Interviewer: The target is a hydrolase from Edaphobacter acidisoli, possibly one domain of it.
Target sequence: MTRPIDLRRTAHLCIDLQNGFVEKGAPVEVPAARDIIPTVNAISTAIRKSEAINIFVQFTLGSPDVQSWSNWFARMPESQRPQQERFLERGSHYHQLWPDLAVMPADLKVEKSRFSAFIPGASDLNELLKRRGLNTLIITGTLTNVCCESTARDAMQMNYRVIFIEDATAARTPAEHNAAIANMRSTFGEVLTAKHLIANLHAS
Starting nanobody sequence: QVQLVESGGGLVQVGGSLRLSCVVSGSISSDSVMGWYRQAPGKRREMVADIDYKGETDYAGSVKGRFTISRDNAKKTSYLQMNNVKPEDTGVYYCRLISGFIYWGQGTQVTVSS

Predicted structure:
Amino acid sequence: MTRPIDLRRTAHLCIDLQNGFVEKGAPVEVPAARDIIPTVNAISTAIRKSEAINIFVQFTLGSPDVQSWSNWFARMPESQRPQQERFLERGSHYHQLWPDLAVMPADLKVEKSRFSAFIPGASDLNELLKRRGLNTLIITGTLTNVCCESTARDAMQMNYRVIFIEDATAARTPAEHNAAIANMRSTFGEVLTAKHLIANLHAS
Amino acid sequence: QVQLVESGGGLVQVGGSLRLSCVVSGSISSDSVMGWYRQAPGKRREMVADIDYKGETDYAGSVKGRFTISRDNAKKTSYLQMNNVKPEDTGVYYCRLISGFIYWGQGTQVTVSS
């Protein structure tokens, strides 16, 4: 990492660590997600001790998304569509943040209805970031190669500084995880471990 | 496109045995996870067993010691050997594959009669 992190202008985006992604047997389970929870909690704890903020992002789908994102739902077998259309509705079990995820009252929450939190109309995230003068994003959560990578790549192109945490993100397979990390490292952001990140938070 | 085809379901007497098979068509990643889930009428779908590409297994407490999951990577097949079945084991059994996406089979009915 070539320059200090400006913590006053930094947000940690913890992406989609919800029951639907973490719980064994959940509709969109990421098996490795359970393994990263302690690491994500270490990051969010360190962030709370700094001038940076935590934003927990929840993937949220409802009836309007079935029509406005019909090409995604059409990829699913018909037998699976009723569940896939509803399991991430606001208030559902699978929509809730994972119980062991350390979320505190001062932390912020944001919903999104696409893989990237920066798709127009999909989230209030960009407005929140701009209103608070934030220009640096630390990315953790699931999936490394889907919501995390999509959000990070859009953020980079919108001129956010992107710090992607390789051991606090998880994909369904190691091959997909490693491919996403390679893309991030080569072009779209700075890739750190949680240990390296936390050391940099203390030094600034 | 990846497809999962279950077979081996049916009627089985309490204390009996049944073997379920799930054949995967298409490419499987080298780090895939295969599993079996079940759903009784009016209940949530629950995990029964899973097995990763290396053969490491996990089981629901209710089936430990009675059910065995295995896989044959050359045949792209997972098996669920159900021994000493109980009435509680009645339900629709679904094969699941985690290989980039999560894929589900159509389900096969297992009915345990007394």
The structures and the verdicts discussed here are all computed predictions about the interface, not laboratory measurements of affinity.

Interviewer: Round one is M34Y, in CDR1, counting residues straight along the chain. Should this substitution be avoided?

Designer: The starting nanobody is the template, and the model can't place it reliably on the target, so what Met34 touches is unknown. Yes, avoid it here: predicted binding drops. The tyrosine version has no dependable placement either. Tyrosine is bulkier and carries a hydroxyl, but no contact explains the result. The template stays unchanged.

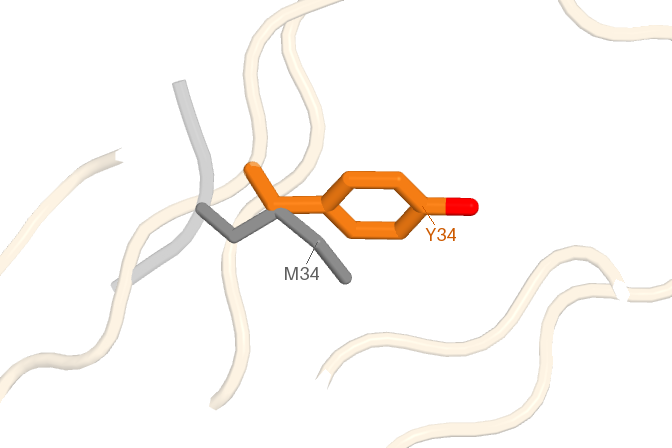
M34Y in close-up, with the old Met34 in gray and the new Tyr34 in orange; target residues would be blue, but none is close enough to be drawn. Each close-up shows one of several predicted models, with close polar atoms joined by dashes; only those that persist from model to model count as bonds in the text.

Interviewer: Round two moves to CDR2 with D58Q. Is this variant worse at binding than the template?

Designer: Asp58 is a negatively charged residue whose contacts can't yet be read with confidence. Yes, the variant is predicted to be worse, and it is not carried forward. Gln58 has no trustworthy contacts to report. Glutamine stays polar but gives up the charge, so the lost charge may be what matters.

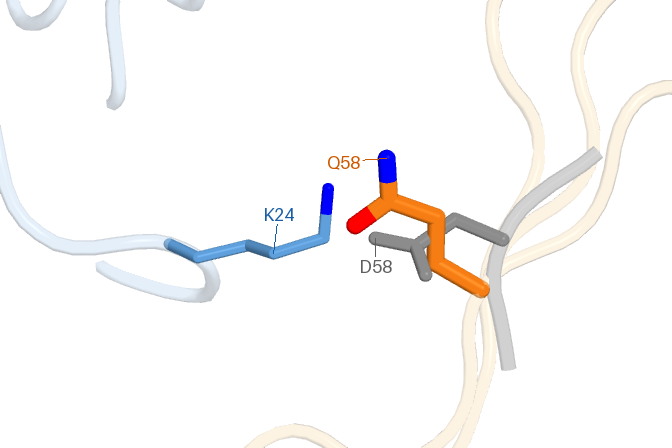
D58Q in close-up, drawn with the target's Lys24.

Interviewer: Round three is F101E, in CDR3. Does it make the binder stickier to the target?

Designer: Phe101 is a large aromatic residue, again with no reliable contacts in the template. No, the variant is predicted to be less sticky, so Phe101 stays. The model doesn't settle on a placement for Glu101. The swap trades a greasy ring for a negative charge, and that loss of hydrophobic character is a possible reason.

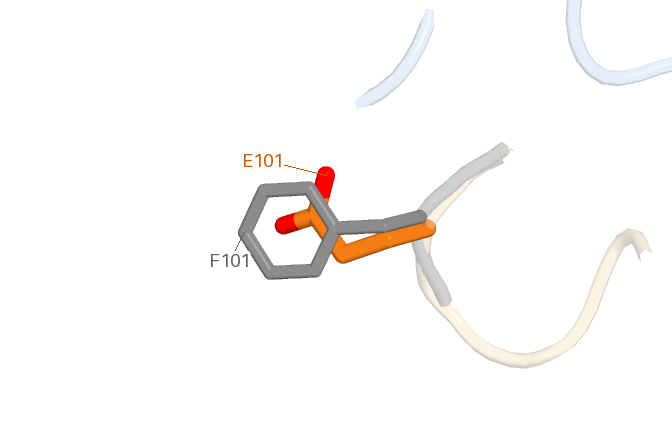
F101E in close-up, with the old binder laid onto the new pose; no target residue is close enough to be drawn.

Interviewer: Round four, G100L, is next door in the same loop. Does it leave the binder better or worse than the template?

Designer: Gly100 has no side chain beyond a hydrogen, and its surroundings are uncertain. Worse, by the prediction, so the glycine is kept. Leu100 brings no dependable contact. It adds greasy bulk with nothing polar to offer, which may suit this spot poorly.

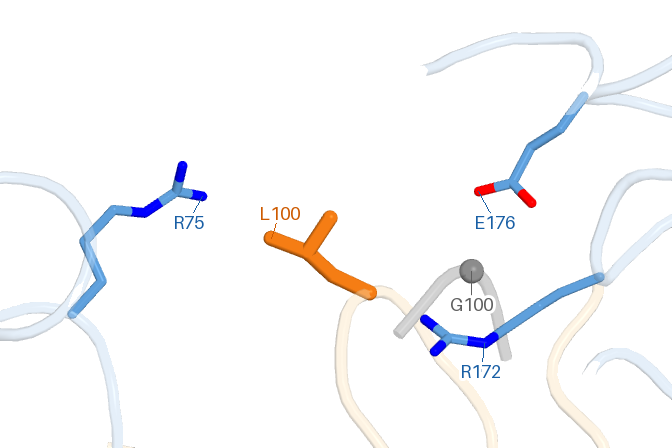
G100L in close-up, drawn with the target's Arg75, Arg172 and Glu176.

Interviewer: Round five returns to CDR2 with D58F. Should that one be avoided?

Designer: The template still has Asp58, with its contacts unresolved. Yes, predicted binding drops, and the aspartate remains. Phe58 gains no contact that can be trusted. Like glutamine, phenylalanine lacks the negative charge, so the same inference holds.

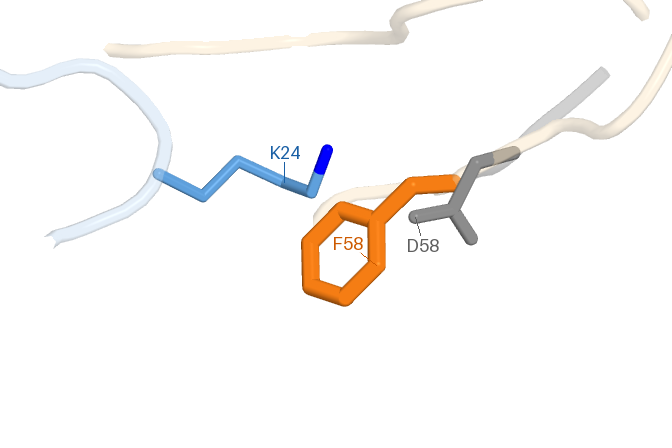
D58F in close-up, drawn with the target's Lys24.

Interviewer: Round six puts a smaller hydrophobic residue there, D58L. Is it worse than the template?

Designer: The starting point is the same Asp58, without a clear view of its partners. Yes, it is predicted to be worse, and the template is unchanged. Leu58 isn't placed with confidence. A polar, an aromatic and an aliphatic replacement have now all fallen short, and what they share is the missing negative charge.

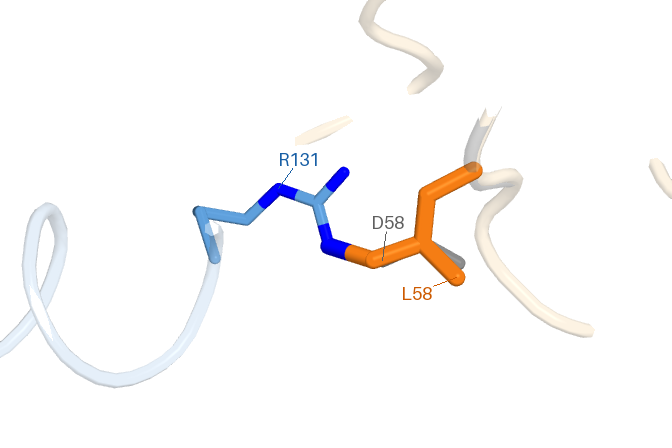
D58L in close-up, with the old binder laid onto the new pose and the target's Arg131 drawn.

Interviewer: Round seven is a conservative change in CDR3, I102L. Does it make the binder stickier?

Designer: Ile102 is a branched hydrophobic residue, and its contacts in this template are unclear. No, the prediction is less sticky, so isoleucine stays. Leu102 has no reliable contacts to compare. The two residues are equally greasy and differ mainly in shape, so shape may matter here.

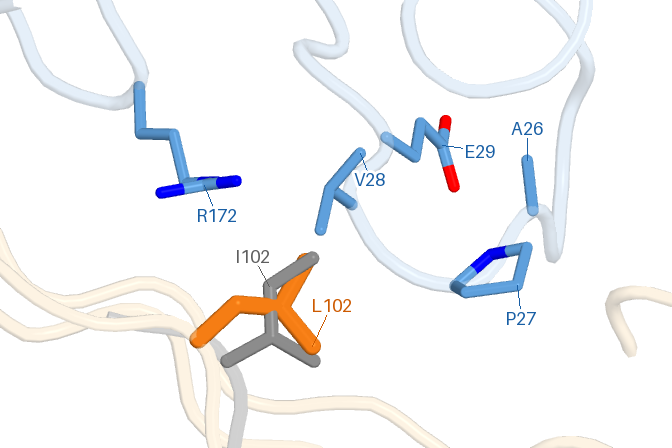
I102L in close-up, drawn with the target's Ala26, Pro27, Val28, Glu29 and Arg172.

Interviewer: Round eight goes back to the glycine with G100W. Better or worse than the template?

Designer: Gly100 still offers no side chain and no well-defined contact. Worse, according to the prediction, and the glycine is retained. Trp100 doesn't give the model a firm placement. Tryptophan is the bulkiest side chain and mostly hydrophobic, so its size or its greasiness could be at fault; this round can't separate them.

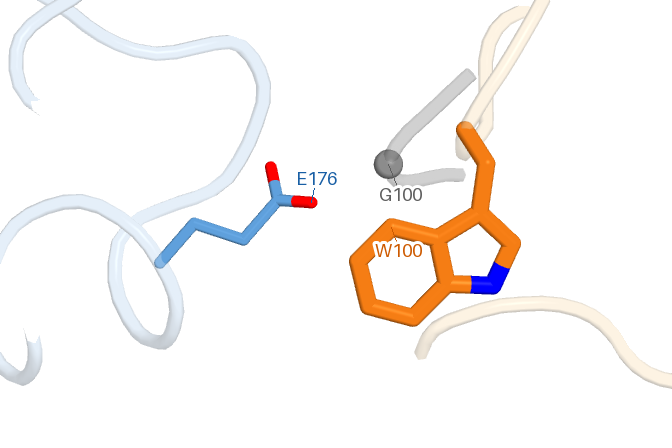
G100W in close-up, drawn with the target's Glu176.

Interviewer: Round nine is F101K, which brings a positive charge where the earlier swap brought a negative one. Should it be avoided?

Designer: Phe101's own contacts remain unresolved. Yes, predicted binding drops, and the phenylalanine stays. Lys101 has no dependable contacts. Since both charge signs do worse, the likelier explanation is the loss of the hydrophobic ring, not a clash with one particular charge.

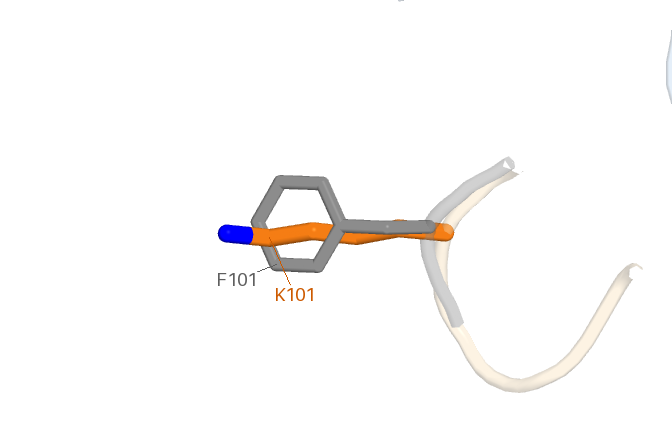
F101K in close-up, with the old binder laid onto the new pose; no target residue is close enough to be drawn.

Interviewer: Round ten is I98D, also in CDR3. Is this variant worse at binding than the template?

Designer: Ile98 is hydrophobic, with partners that can't yet be named. Yes, it is predicted to be worse, and Ile98 is kept. Asp98 has no reliable placement. A small charged group in place of a greasy one would give up any hydrophobic packing at this position.

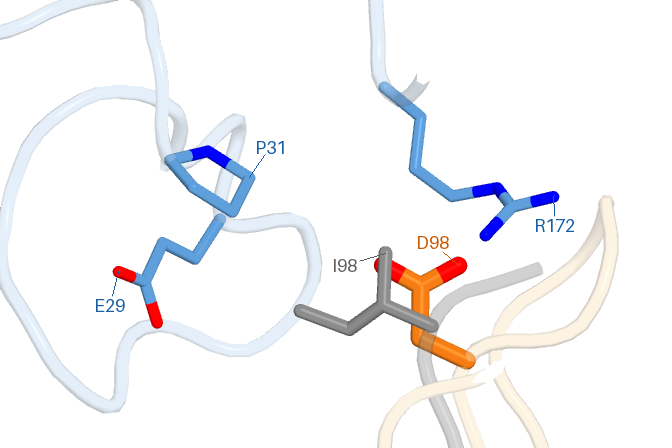
I98D in close-up, drawn with the target's Glu29, Pro31 and Arg172.

Interviewer: Round eleven is G100D. Does this make the binder stickier to the target?

Designer: As before, Gly100 has no side chain and no contact that can be read. Yes, the prediction is stickier, and G100D becomes the new template. The model now places the complex well enough to read, with Asp100 lightly touching the target's Arg172, Thr173 and Glu176. A compact, charged side chain may suit this polar stretch better than leucine or tryptophan did, though such slight contacts explain only part of the gain.

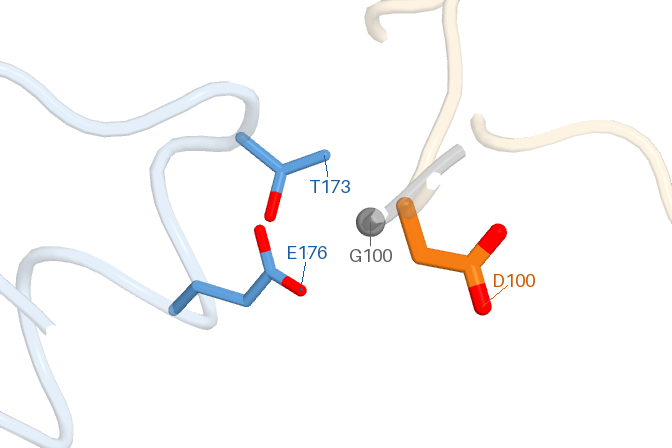
G100D in close-up, drawn with the target's Thr173 and Glu176.

Interviewer: Round twelve tests I98L on that new template. Does it leave the binder better or worse?

Designer: Ile98 can now be seen packing against the target's Pro31. Worse, by the prediction, so Ile98 stays. With Leu98, the confident placement is lost, and no contacts can be listed. Leucine is just as hydrophobic, so greasiness alone doesn't seem to be enough; the different branching may fit less well.

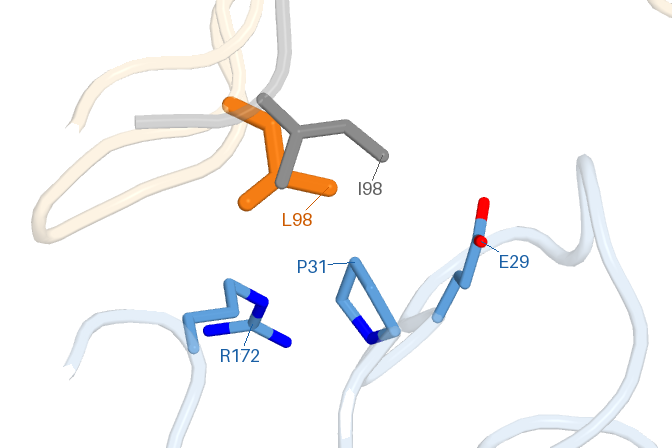
I98L in close-up, drawn with the target's Glu29, Pro31 and Arg172.

Interviewer: Round thirteen is D31E, in CDR1. Should it be avoided?

Designer: The binder's Asp31 packs against the target's Thr173 and Pro174. No, the substitution is predicted to boost binding, and it joins G100D in the template. Glu31 keeps the packing on Pro174, gives up Thr173, and its side chain now hydrogen-bonds to the backbone of Ala175. Glutamate has the same charge but is longer, and the extra reach probably allows the new bond.

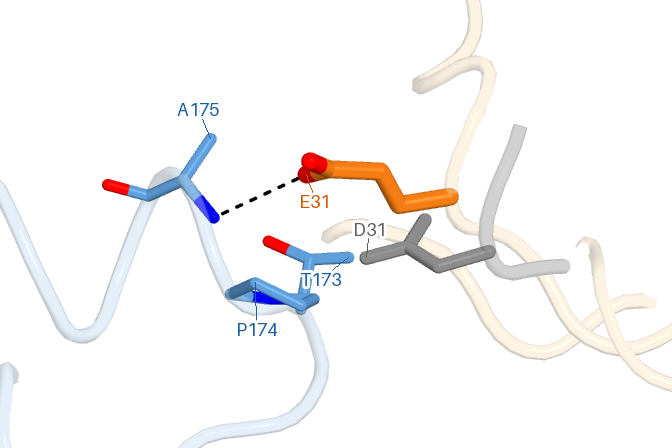
D31E in close-up, drawn with the target's Thr173, Pro174 and Ala175.

Interviewer: Round fourteen is R96L, at the start of CDR3. Is the variant worse than the template?

Designer: Arg96 does several jobs: it packs on the target's Gly25, its side chain hydrogen-bonds to the backbone of Ala26, and it forms a salt bridge with Glu29. Yes, and by a wide margin: predicted binding falls sharply, so the arginine stays. With Leu96 there is no confident placement. Leucine can't form a salt bridge or a side-chain hydrogen bond, which probably accounts for much of the loss.

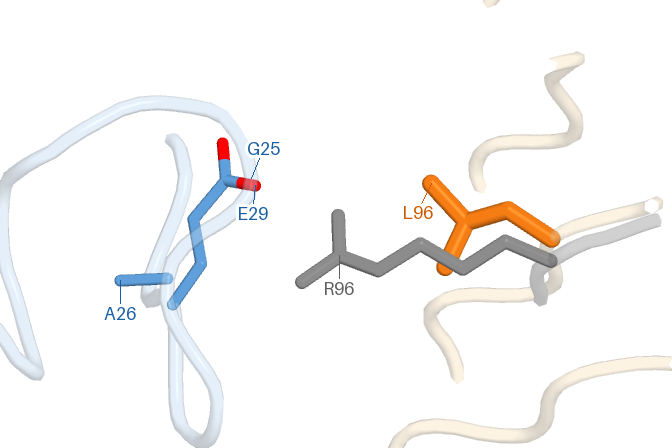
R96L in close-up, drawn with the target's Gly25, Ala26 and Glu29.

Interviewer: Round fifteen is R96I, at the same position. Does it make the binder stickier?

Designer: The template still has Arg96, with the same packing, hydrogen bond and salt bridge. No, it is predicted to be far less sticky, and Arg96 is kept again. Ile96 also leaves the model without a dependable placement. Two differently shaped hydrophobic residues fail alike, which points to the missing charge and hydrogen bonding.

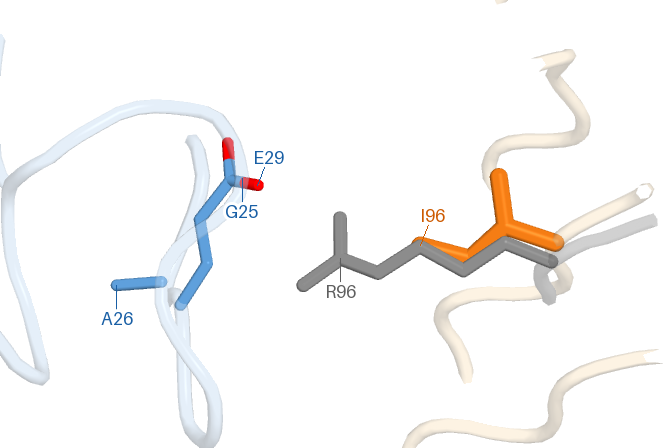
R96I in close-up, drawn with the target's Gly25, Ala26 and Glu29.

Interviewer: Round sixteen revisits position 100 with D100Y. Better or worse than the template?

Designer: Asp100 makes a hydrogen bond from its own backbone to the target's Arg172. Better, by the prediction, so Tyr100 replaces Asp100 in the template, alongside Glu31. The backbone bond survives and the tyrosine also packs on Glu176, while Ile98 loses its packing on Glu29. The larger side chain's added contact may outweigh that loss. Tyrosine is aromatic but has a polar hydroxyl, which may help it where leucine and tryptophan did poorly, though those two were tried in an earlier template.

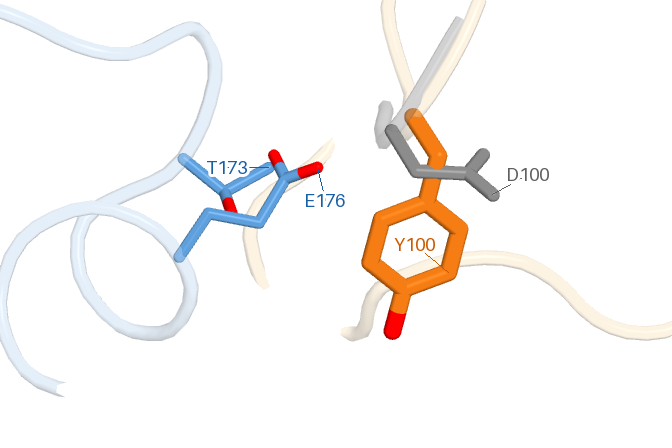
D100Y in close-up, drawn with the target's Thr173 and Glu176.

Interviewer: Round seventeen puts M34Y into this template. Should it be avoided?

Designer: Met34 has no steady contact with the target. Not necessarily; the prediction is neutral, and the template keeps its methionine. Tyr34 makes no steady contact either, which fits a change that hardly matters. Why the same swap did worse in the starting nanobody isn't explained by the contacts.

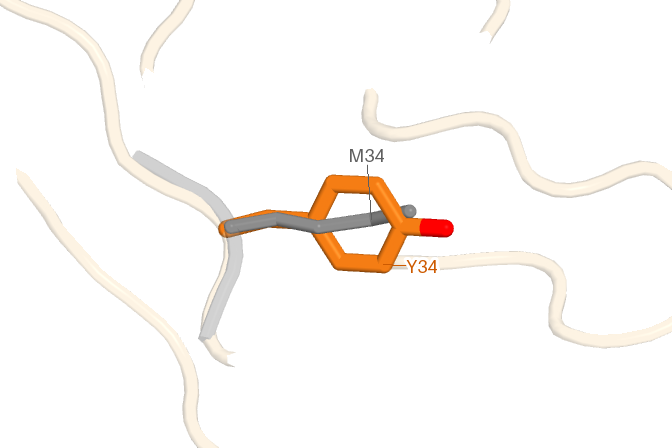
M34Y in close-up, in the template with Glu31 and Tyr100; no target residue is close enough to be drawn.

Interviewer: Which design stands best after all of these rounds?

Designer: The one carrying D31E/G100Y relative to the start, with position 100 reaching tyrosine by way of aspartate. It is predicted to bind far better than the starting nanobody, although its modelled interface earns only moderate confidence.
Best design sequence: QVQLVESGGGLVQVGGSLRLSCVVSGSISSESVMGWYRQAPGKRREMVADIDYKGETDYAGSVKGRFTISRDNAKKTSYLQMNNVKPEDTGVYYCRLISYFIYWGQGTQVTVSS

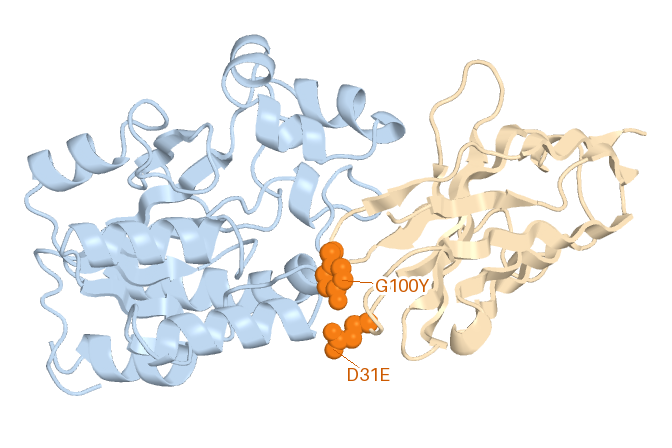
The whole complex of the best design, with the target in pale blue, the binder in pale orange, and the side chains that differ from the start as orange spheres.

Interviewer: So what does this target want from a binder?

Designer: The predictions favor arginine at position 96 above all. It meets the target's loop at Gly25, Ala26 and Glu29, and both hydrophobic replacements cost a great deal.

They also favor a negative charge at position 58. In the best design Asp58 forms a salt bridge with the target's Lys24, which fits the failure of glutamine, phenylalanine and leucine. Asp50 pairs with the same lysine, but it was never varied.

Isoleucine is favored at positions 98 and 102. Ile98 packs on Pro31 and Arg172; Ile102 packs on Val28, Glu29 and Arg172, and its backbone hydrogen-bonds to Gln80. Leucine did worse at both, and aspartate did worse at 98, so a hydrophobic residue of the right shape seems to be needed.

Around the target's Arg172 to Glu176, the predictions favor glutamate at position 31, long enough to reach Ala175's backbone, and tyrosine at position 100, packing on Glu176. Aspartate at 100 was an improvement on glycine; leucine and tryptophan were not, so purely greasy bulk looks like a poor choice there.

Phe101 is best left alone, since either charge hurts, though it shows no clear contact in the best design and its role remains uncertain. Position 34 offers little to gain: tyrosine was worse in one template and neutral in another.